The binder covers a largely helical surface of a zinc finger CHC2-type domain-containing protein from [Eubacterium] siraeum, where aromatic and aliphatic side chains lie among charged residues and short loops. The binder is a nanobody (VHH), numbered sequentially along its chain rather than by an antibody scheme. All structures and binding effects here are computed, not measured.

Target sequence: MSFSKSKPSNYVTKEQIERARNVDMVEFLERTEGFSVKKSGNGYRCDVHDSLFITNDRKGWYWNSRDEGGNNAIAFCMKIYGQSFTEAVKSLCGDI

Starting binder: EVQLVESGGGLVQAGGSLRLSCVASGITSSLFSMAWYRQPPGNERDWVATIRFLRTEYADSVKGRFTVSRDNAKNTLYLQMNSLEPEDTATYYCWDMRREIWGQGTLVTVSS

Here is the predicted structure of the unmutated complex.
Amino acid sequence: MSFSKSKPSNYVTKEQIERARNVDMVEFLERTEGFSVKKSGNGYRCDVHDSLFITNDRKGWYWNSRDEGGNNAIAFCMKIYGQSFTEAVKSLCGDI
Amino acid sequence: EVQLVESGGGLVQAGGSLRLSCVASGITSSLFSMAWYRQPPGNERDWVATIRFLRTEYADSVKGRFTVSRDNAKNTLYLQMNSLEPEDTATYYCWDMRREIWGQGTLVTVSS
Repeated sequence: MSFSKSKPSNYVTKEQIERARNVDMVEFLERTEGFSVKKSGNGYRCDVHDSLFITNDRKGWYWNSRDEGGNNAIAFCMKIYGQSFTEAVKSLCGDI
Repeated sequence: EVQLVESGGGLVQAGGSLRLSCVASGITSSLFSMAWYRQPPGNERDWVATIRFLRTEYADSVKGRFTVSRDNAKNTLYLQMNSLEPEDTATYYCWDMRREIWGQGTLVTVSS
């Protein structure tokens, strides 16, 4: 399979990746899903999905009932929403 | 620029069905949280349904009769409307919640 060298219309930049990696999971879930996410112990829990935990730094997550987890919102979009890496980064950064 | 274009409206008898489409163009990322609103003649725009990735919500007046869905491969939002009533007569609009943009609307007329 040859690699395409056409214009990079579907590429994401390093800046977009870094911005996406640092998305606040609490704000993201509230904005995107409308979840109520509240402080719980050493982190945060979603009131609608109480098996979904967000780490204290608001970046990592695990979802016990789904046996899924990740270190950032990109992992969430990929594992939970089924997005590709590029889709996830673009979704988290908006239309840049 | 991003634009939303609704289609599928028309005249239908009470008890009938219609499927509305909302196609996004100029988009560089997936559709996210989207909604349908409707504006009956001479009235305010009312919320109908919201679709997110993990949940869908409906106004009480349409629960069980309307179903919202999405095809992200086509950047298209759908509203399946069953058991239509004259009170469902309105211009239907899609709304992209993150981008805060409206479509142009598609007219649905339900005759008794």

At the start, F32 in the binder's CDR1 rests against target F28, T32, Y81 and S91. CDR2 lies along target T32 to F35 and reaches W63 and Y81, while CDR3 meets target S91 and D95. Each variant is made from the best design so far, the incumbent, and compared with it.

The first variant pairs S33→E in CDR1 with R98→Y in CDR3. The serine hydrogen-bonds to the backbone of target T32, and the arginine to that of target S91. Predicted binding is worse than the incumbent's, so neither swap is kept. No reliable pose emerges, which leaves the cause open.

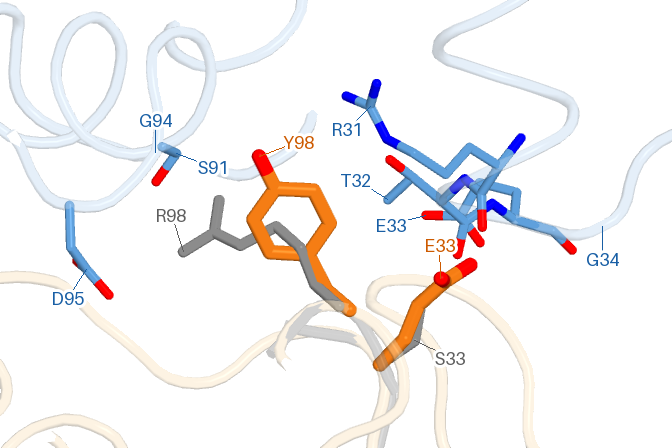
S33→E and R98→Y laid onto the earlier pose near target T32 and S91, with old side chains gray, new ones orange and target residues blue. Throughout, dashed lines are the polar contacts of just the one model drawn; a bond that most other predictions lack is treated as absent in the text.

Next come S29→Y in CDR1 and M97→P in CDR3. Binder S29 touches target K90 and hydrogen-bonds to D95, while M97 has no steady contact. In silico, affinity improves, and this variant becomes the incumbent. Y29 lies across target K90, S91 and G94, and P97 grazes target R31. Binder F32 gains target C77 and L92, and binder S30 gains a backbone bond to target S91, though binder T28 loses its bond to target D95. The ring may bury more surface and the proline may stiffen CDR3, but their shares cannot be separated.

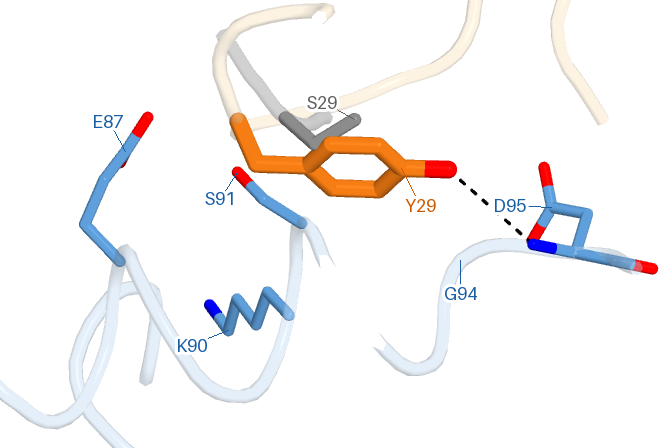
S29→Y beside target K90, S91, G94 and D95.

Y29→G removes that ring, while L54→E in CDR2 replaces a leucine that touches target E33, F35, W63, I80 and Y81. There is reason to expect much weaker binding, and the incumbent stays. The variant cannot be placed with confidence. Lost packing at 29 and a carboxylate in a mostly nonpolar patch beside target E33 are both plausible costs.

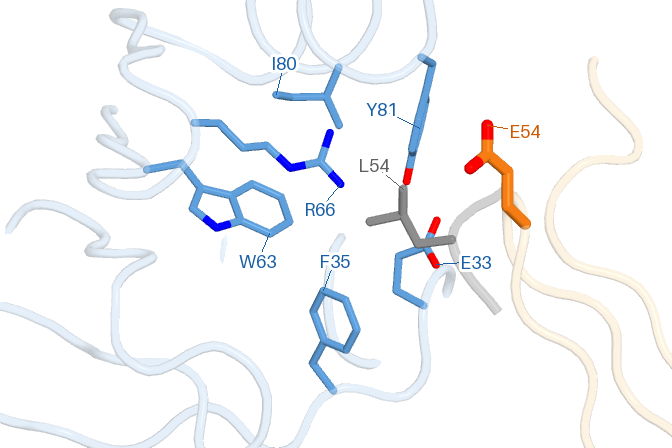
L54→E laid onto the earlier pose among target E33, F35, W63, I80 and Y81.

S30→G in CDR1 is combined with R98→Y. Binder S30 hydrogen-bonds to target E87 and S91; R98 touches target T32 and L92 and bonds to the backbone of S91 and L92. Calculations indicate that the pair strongly favors complex formation, and both swaps carry forward. G30 keeps the backbone bond to target S91. Y98 packs against target F28, T32 and L92, bonds to the L92 backbone, and uses its own backbone to bond to target R31. Binder T28 also regains target D95. Tyrosine plausibly suits this site by combining a nonpolar face with a polar tip, which casts suspicion on S33→E in the first variant.

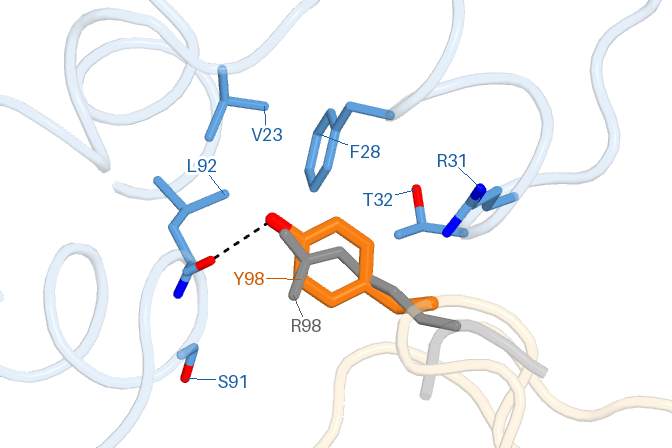
R98→Y among target F28, R31, T32 and L92.

F32→Y and R55→K alter CDR1 and CDR2. The phenylalanine sits among target F28, T32, C77, Y81, S91 and L92, and the arginine touches target F35 and bonds to the backbone of E33 and G34. By prediction, the pair seems to hurt binding badly, and it is dropped. With no dependable pose, the reasons are guesses: a hydroxyl may fit the pocket poorly, and lysine offers fewer hydrogen-bonding options than arginine.

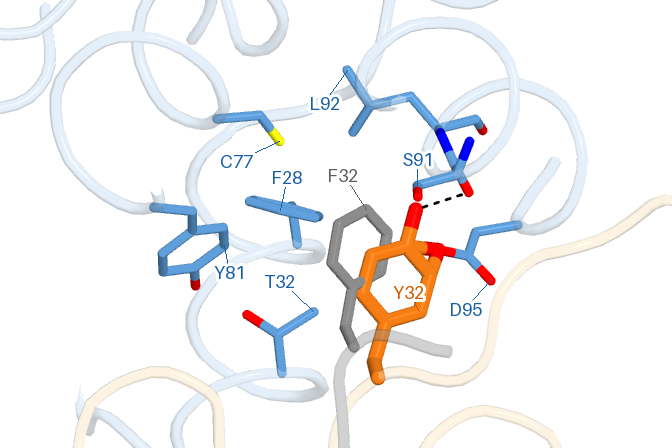
F32→Y among target F28, T32, C77, Y81, S91 and L92.

F32→Y is then paired with T28→Y, which replaces a CDR1 threonine that bonds to target D95 through both side chain and backbone. Modelled binding is far worse than the incumbent's. Y28 finds no steady contact. Y32 stays in the pocket and bonds to target Q83 but loses L92, and binder L54 and R55 lose their packing against target I80 and F35, respectively. Either swap could be responsible, and the added hydrogen bond evidently does not compensate.

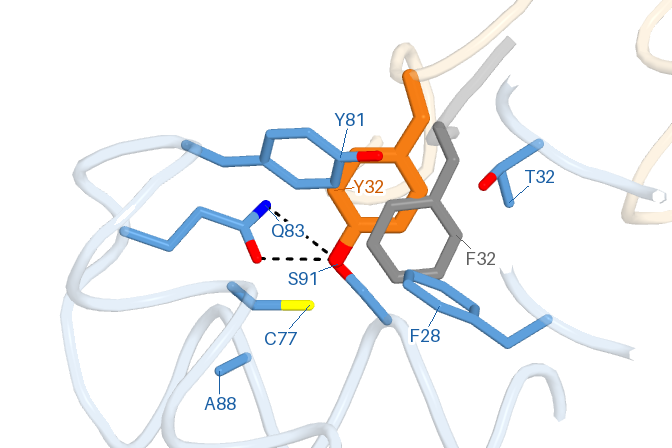
F32→Y with target F28, C77, Y81, Q83 and S91.

F53→K changes a single CDR2 residue, a phenylalanine leaning on target Y81. Computed affinity improves, and K53 joins the incumbent. The lysine still touches target Y81, and binder R52 gains a bond to the backbone of target R31. A ring seems unnecessary here. Positive charge near target E33 might help, but no salt bridge appears, and the contacts explain little of the gain.

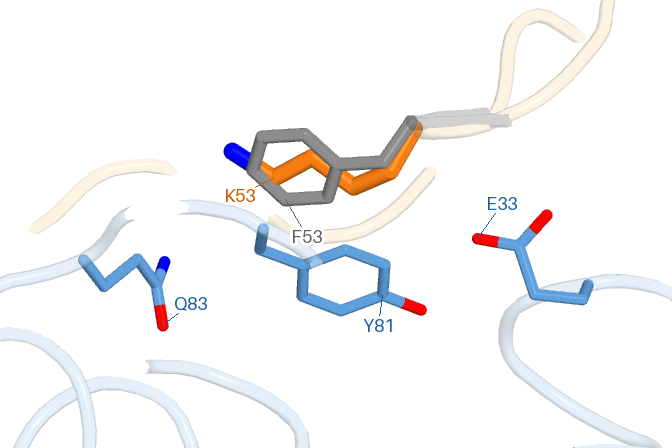
F53→K near target E33, Y81 and Q83.

S33→G and K53→P replace the serine that touches and bonds to target T32 and the lysine resting on target Y81. Binding is expected to be much weaker, so the incumbent stands. G33 makes no steady contact, P53 touches target E33 and Y81, and binder T28 loses its bonds to target K90 and D95. Losing the serine hydroxyl may loosen CDR1, although this pair alone cannot clear the proline.

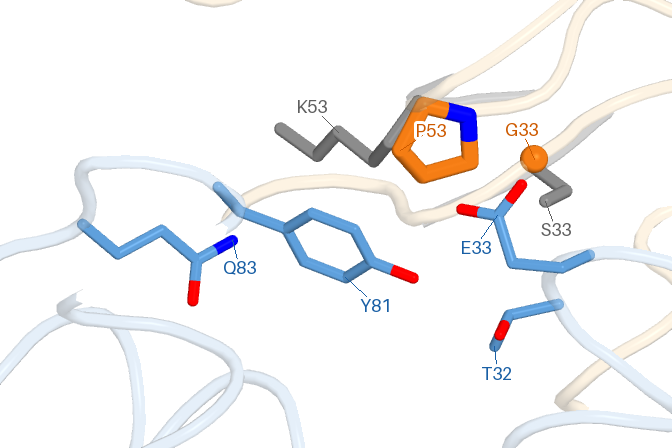
S33→G and K53→P beside target T32, E33 and Y81.

Within CDR3, Y98→F removes the hydroxyl that bonds to the backbone of target L92, and E100→M replaces a glutamate that only brushes target R31. The calculations show complex formation strongly disfavored, and neither is kept. F98 retains the ring's packing and M100 lies against target R31, but the L92 bond is gone, as are bonds from binder T28 to target K90 and binder R52 to target E33. The hydroxyl may anchor the loop, or the negative charge at 100 may matter near target R31.

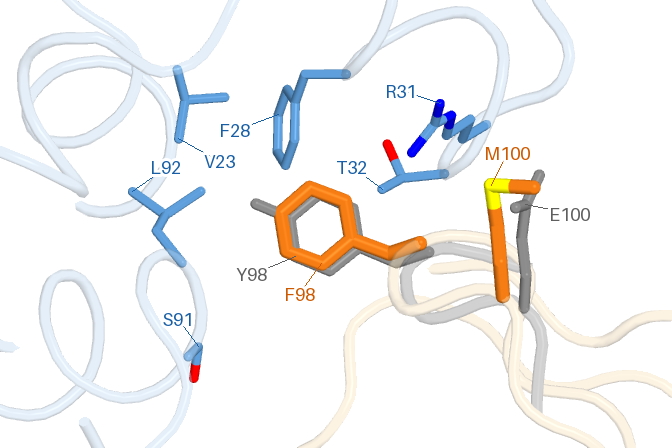
Y98→F and E100→M near target F28, R31, T32 and L92.

T28→L stands alone, replacing the threonine that now hydrogen-bonds to target K90 and D95. In the model it seems to hurt binding greatly and is discarded. Leucine makes no lasting contact, binder Y29 loses target D95, and binder R52 loses its bond to target R31. As tyrosine also finds no partner here, this charged edge probably calls for a small polar side chain.

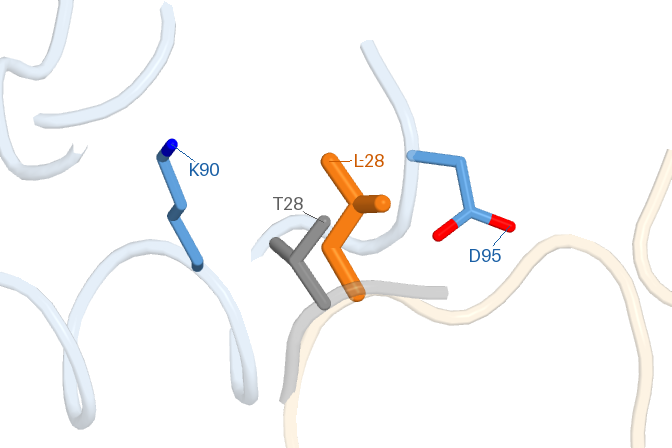
T28→L beside target K90 and D95.

Y29→S and P97→M restore two starting residues. The tyrosine covers target K90, S91, G94 and D95, while the proline hardly reaches target R31. Predicted binding is far worse than the incumbent's, and no trustworthy pose results. This supports the earlier gain from Y29 and P97, again without dividing the credit.

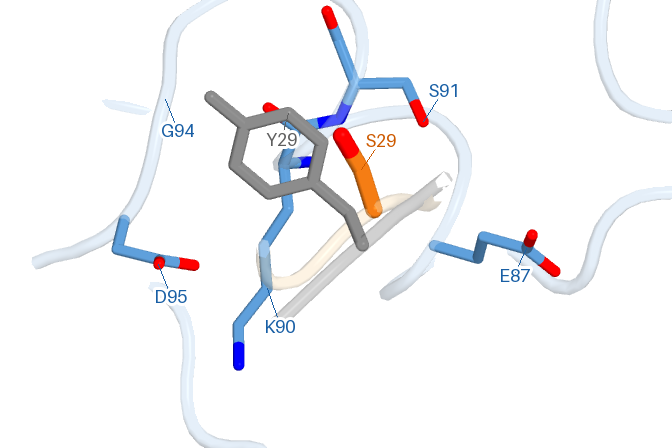
Y29→S laid onto the earlier pose near target K90, S91, G94 and D95.

G30→S comes with K53→P. The glycine's backbone bonds to target S91, and the lysine touches target Y81. In silico, affinity is on par with the incumbent, which is retained. S30 makes the same backbone bond, and P53 touches target E33 and Y81. Unless the swaps offset each other, both are tolerated. That suggests, without isolating either, that S33→G drives the earlier loss with P53 and R98→Y the earlier gain with G30.

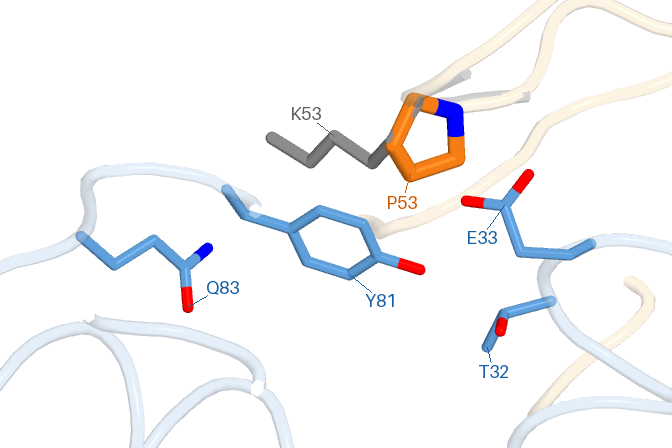
K53→P near target T32, E33, Y81 and Q83.

R52→G strips a CDR2 side chain that lies along target T32 and E33 and bonds to the backbone of R31, T32 and E33. There is reason to expect weaker binding, so the arginine stays. Glycine only skims target T32 and E33. Binder L54 gains target F35 and binder R55 gains contacts with target E33 and V48, but these apparently cannot replace the arginine's hydrogen bonds.

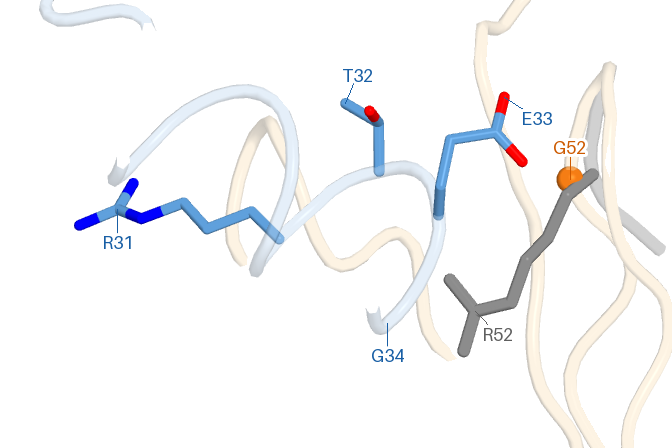
R52→G along target R31, T32, E33 and G34.

F32→I exchanges the ring among target F28, T32, C77, Y81, S91 and L92 for a branched aliphatic side chain. Calculations indicate that this strongly disfavors complex formation, and the incumbent holds. Isoleucine still touches target F28, T32, Y81 and S91 but no longer reaches C77 or L92. Being nonpolar is apparently not enough: the side chain probably has to fill the pocket.

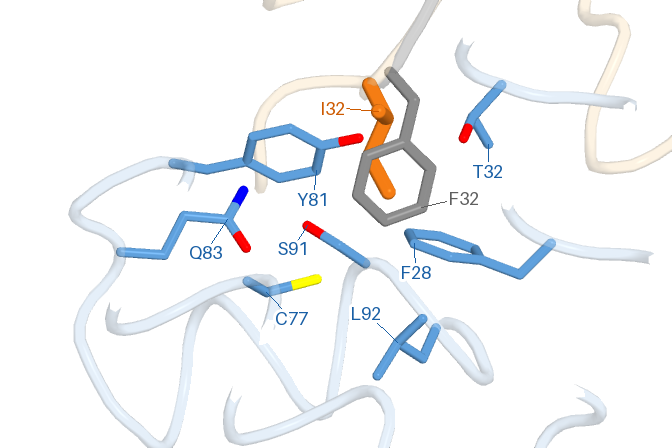
F32→I among target F28, T32, C77, Y81, S91 and L92.

Y29→R and Y98→D put charges in place of two tyrosines, one spanning target K90, S91, G94 and D95, the other set against target F28, T32 and L92. As modelled, the pair seems to hurt binding severely and is dropped. No pose is reliable. Both rings' packing is presumably lost, and aspartate would be costly to bury beside target F28 and L92.

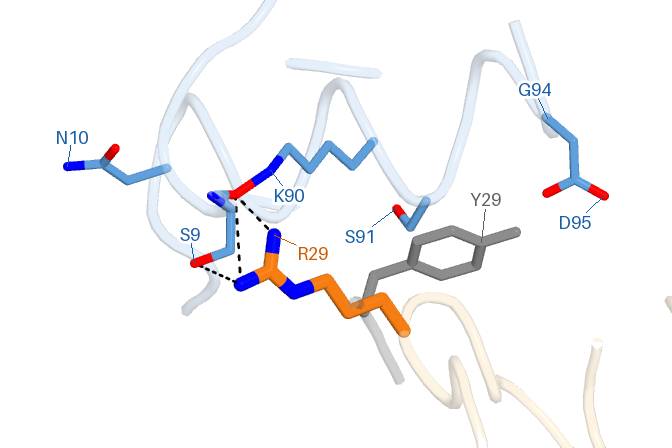
Y29→R near target K90, S91, G94 and D95.

G30→H and R52→N replace the glycine bonded to target S91 and the arginine running along target R31 to E33. Predicted binding is far worse than the incumbent's, and the pose is uncertain. Asparagine may be too short to make the arginine's bonds, and histidine may crowd a site that accepts glycine or serine.

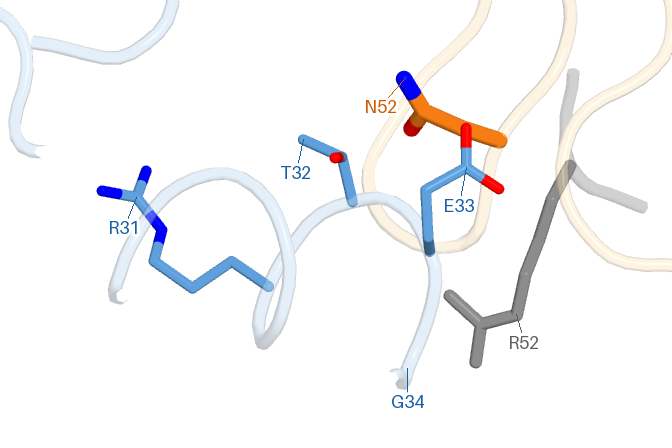
R52→N along target R31, T32, E33 and G34.

F32→S and Y98→H change two rings that both touch target F28, T32 and L92. In silico, affinity declines sharply, and neither swap is kept. The variant has no convincing placement. Serine probably leaves the pocket unfilled, while histidine may lack tyrosine's reach to the target L92 backbone.

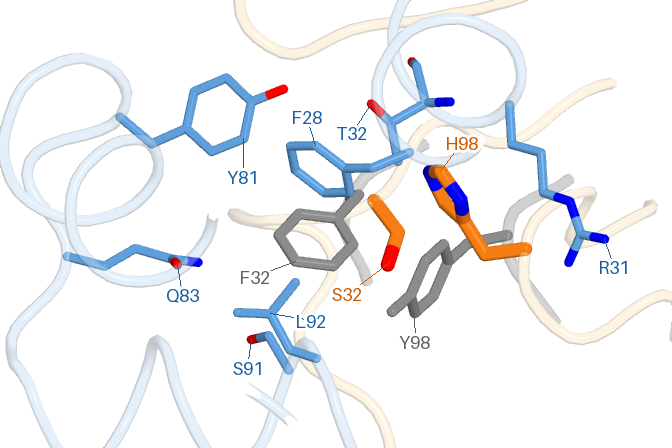
F32→S and Y98→H laid onto the earlier pose near target F28, T32, Y81 and L92.

The best design overall carries S29→Y, S30→G, F53→K, M97→P and R98→Y. It is predicted to bind far better than the starting binder, and its interface is modelled with confidence.

Final binder: EVQLVESGGGLVQAGGSLRLSCVASGITYGLFSMAWYRQPPGNERDWVATIRKLRTEYADSVKGRFTVSRDNAKNTLYLQMNSLEPEDTATYYCWDPYREIWGQGTLVTVSS

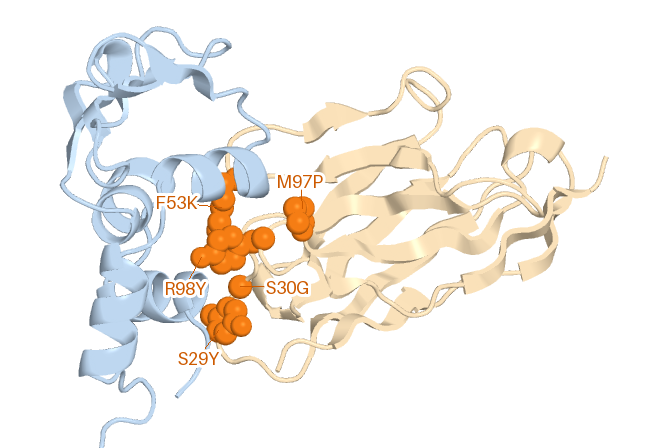
The whole final complex, with the target pale blue, the binder pale orange and the side chains that differ from the start as orange spheres.

The predictions favor a binder that sets two rings against target F28, T32 and L92: phenylalanine at 32, which also reaches target C77, and tyrosine at 98, whose hydroxyl can bond to the target backbone. They favor a small polar threonine at binder 28 beside target K90 and D95, and arginine at 52 along the backbone of target R31 to E33. Binder Y29 and P97 are favored as a pair. Lysine is preferred to phenylalanine at 53, and position 30 seems to accept glycine or serine.

The clearest things to avoid are leucine at binder 28, isoleucine at 32 and glycine at 52, each predicted to weaken binding on its own. Paired swaps also argue, less directly, against a hydroxyl at 32, bulk at 28 or 30, and replacing either tyrosine, and for keeping binder S33, L54, R55 and E100.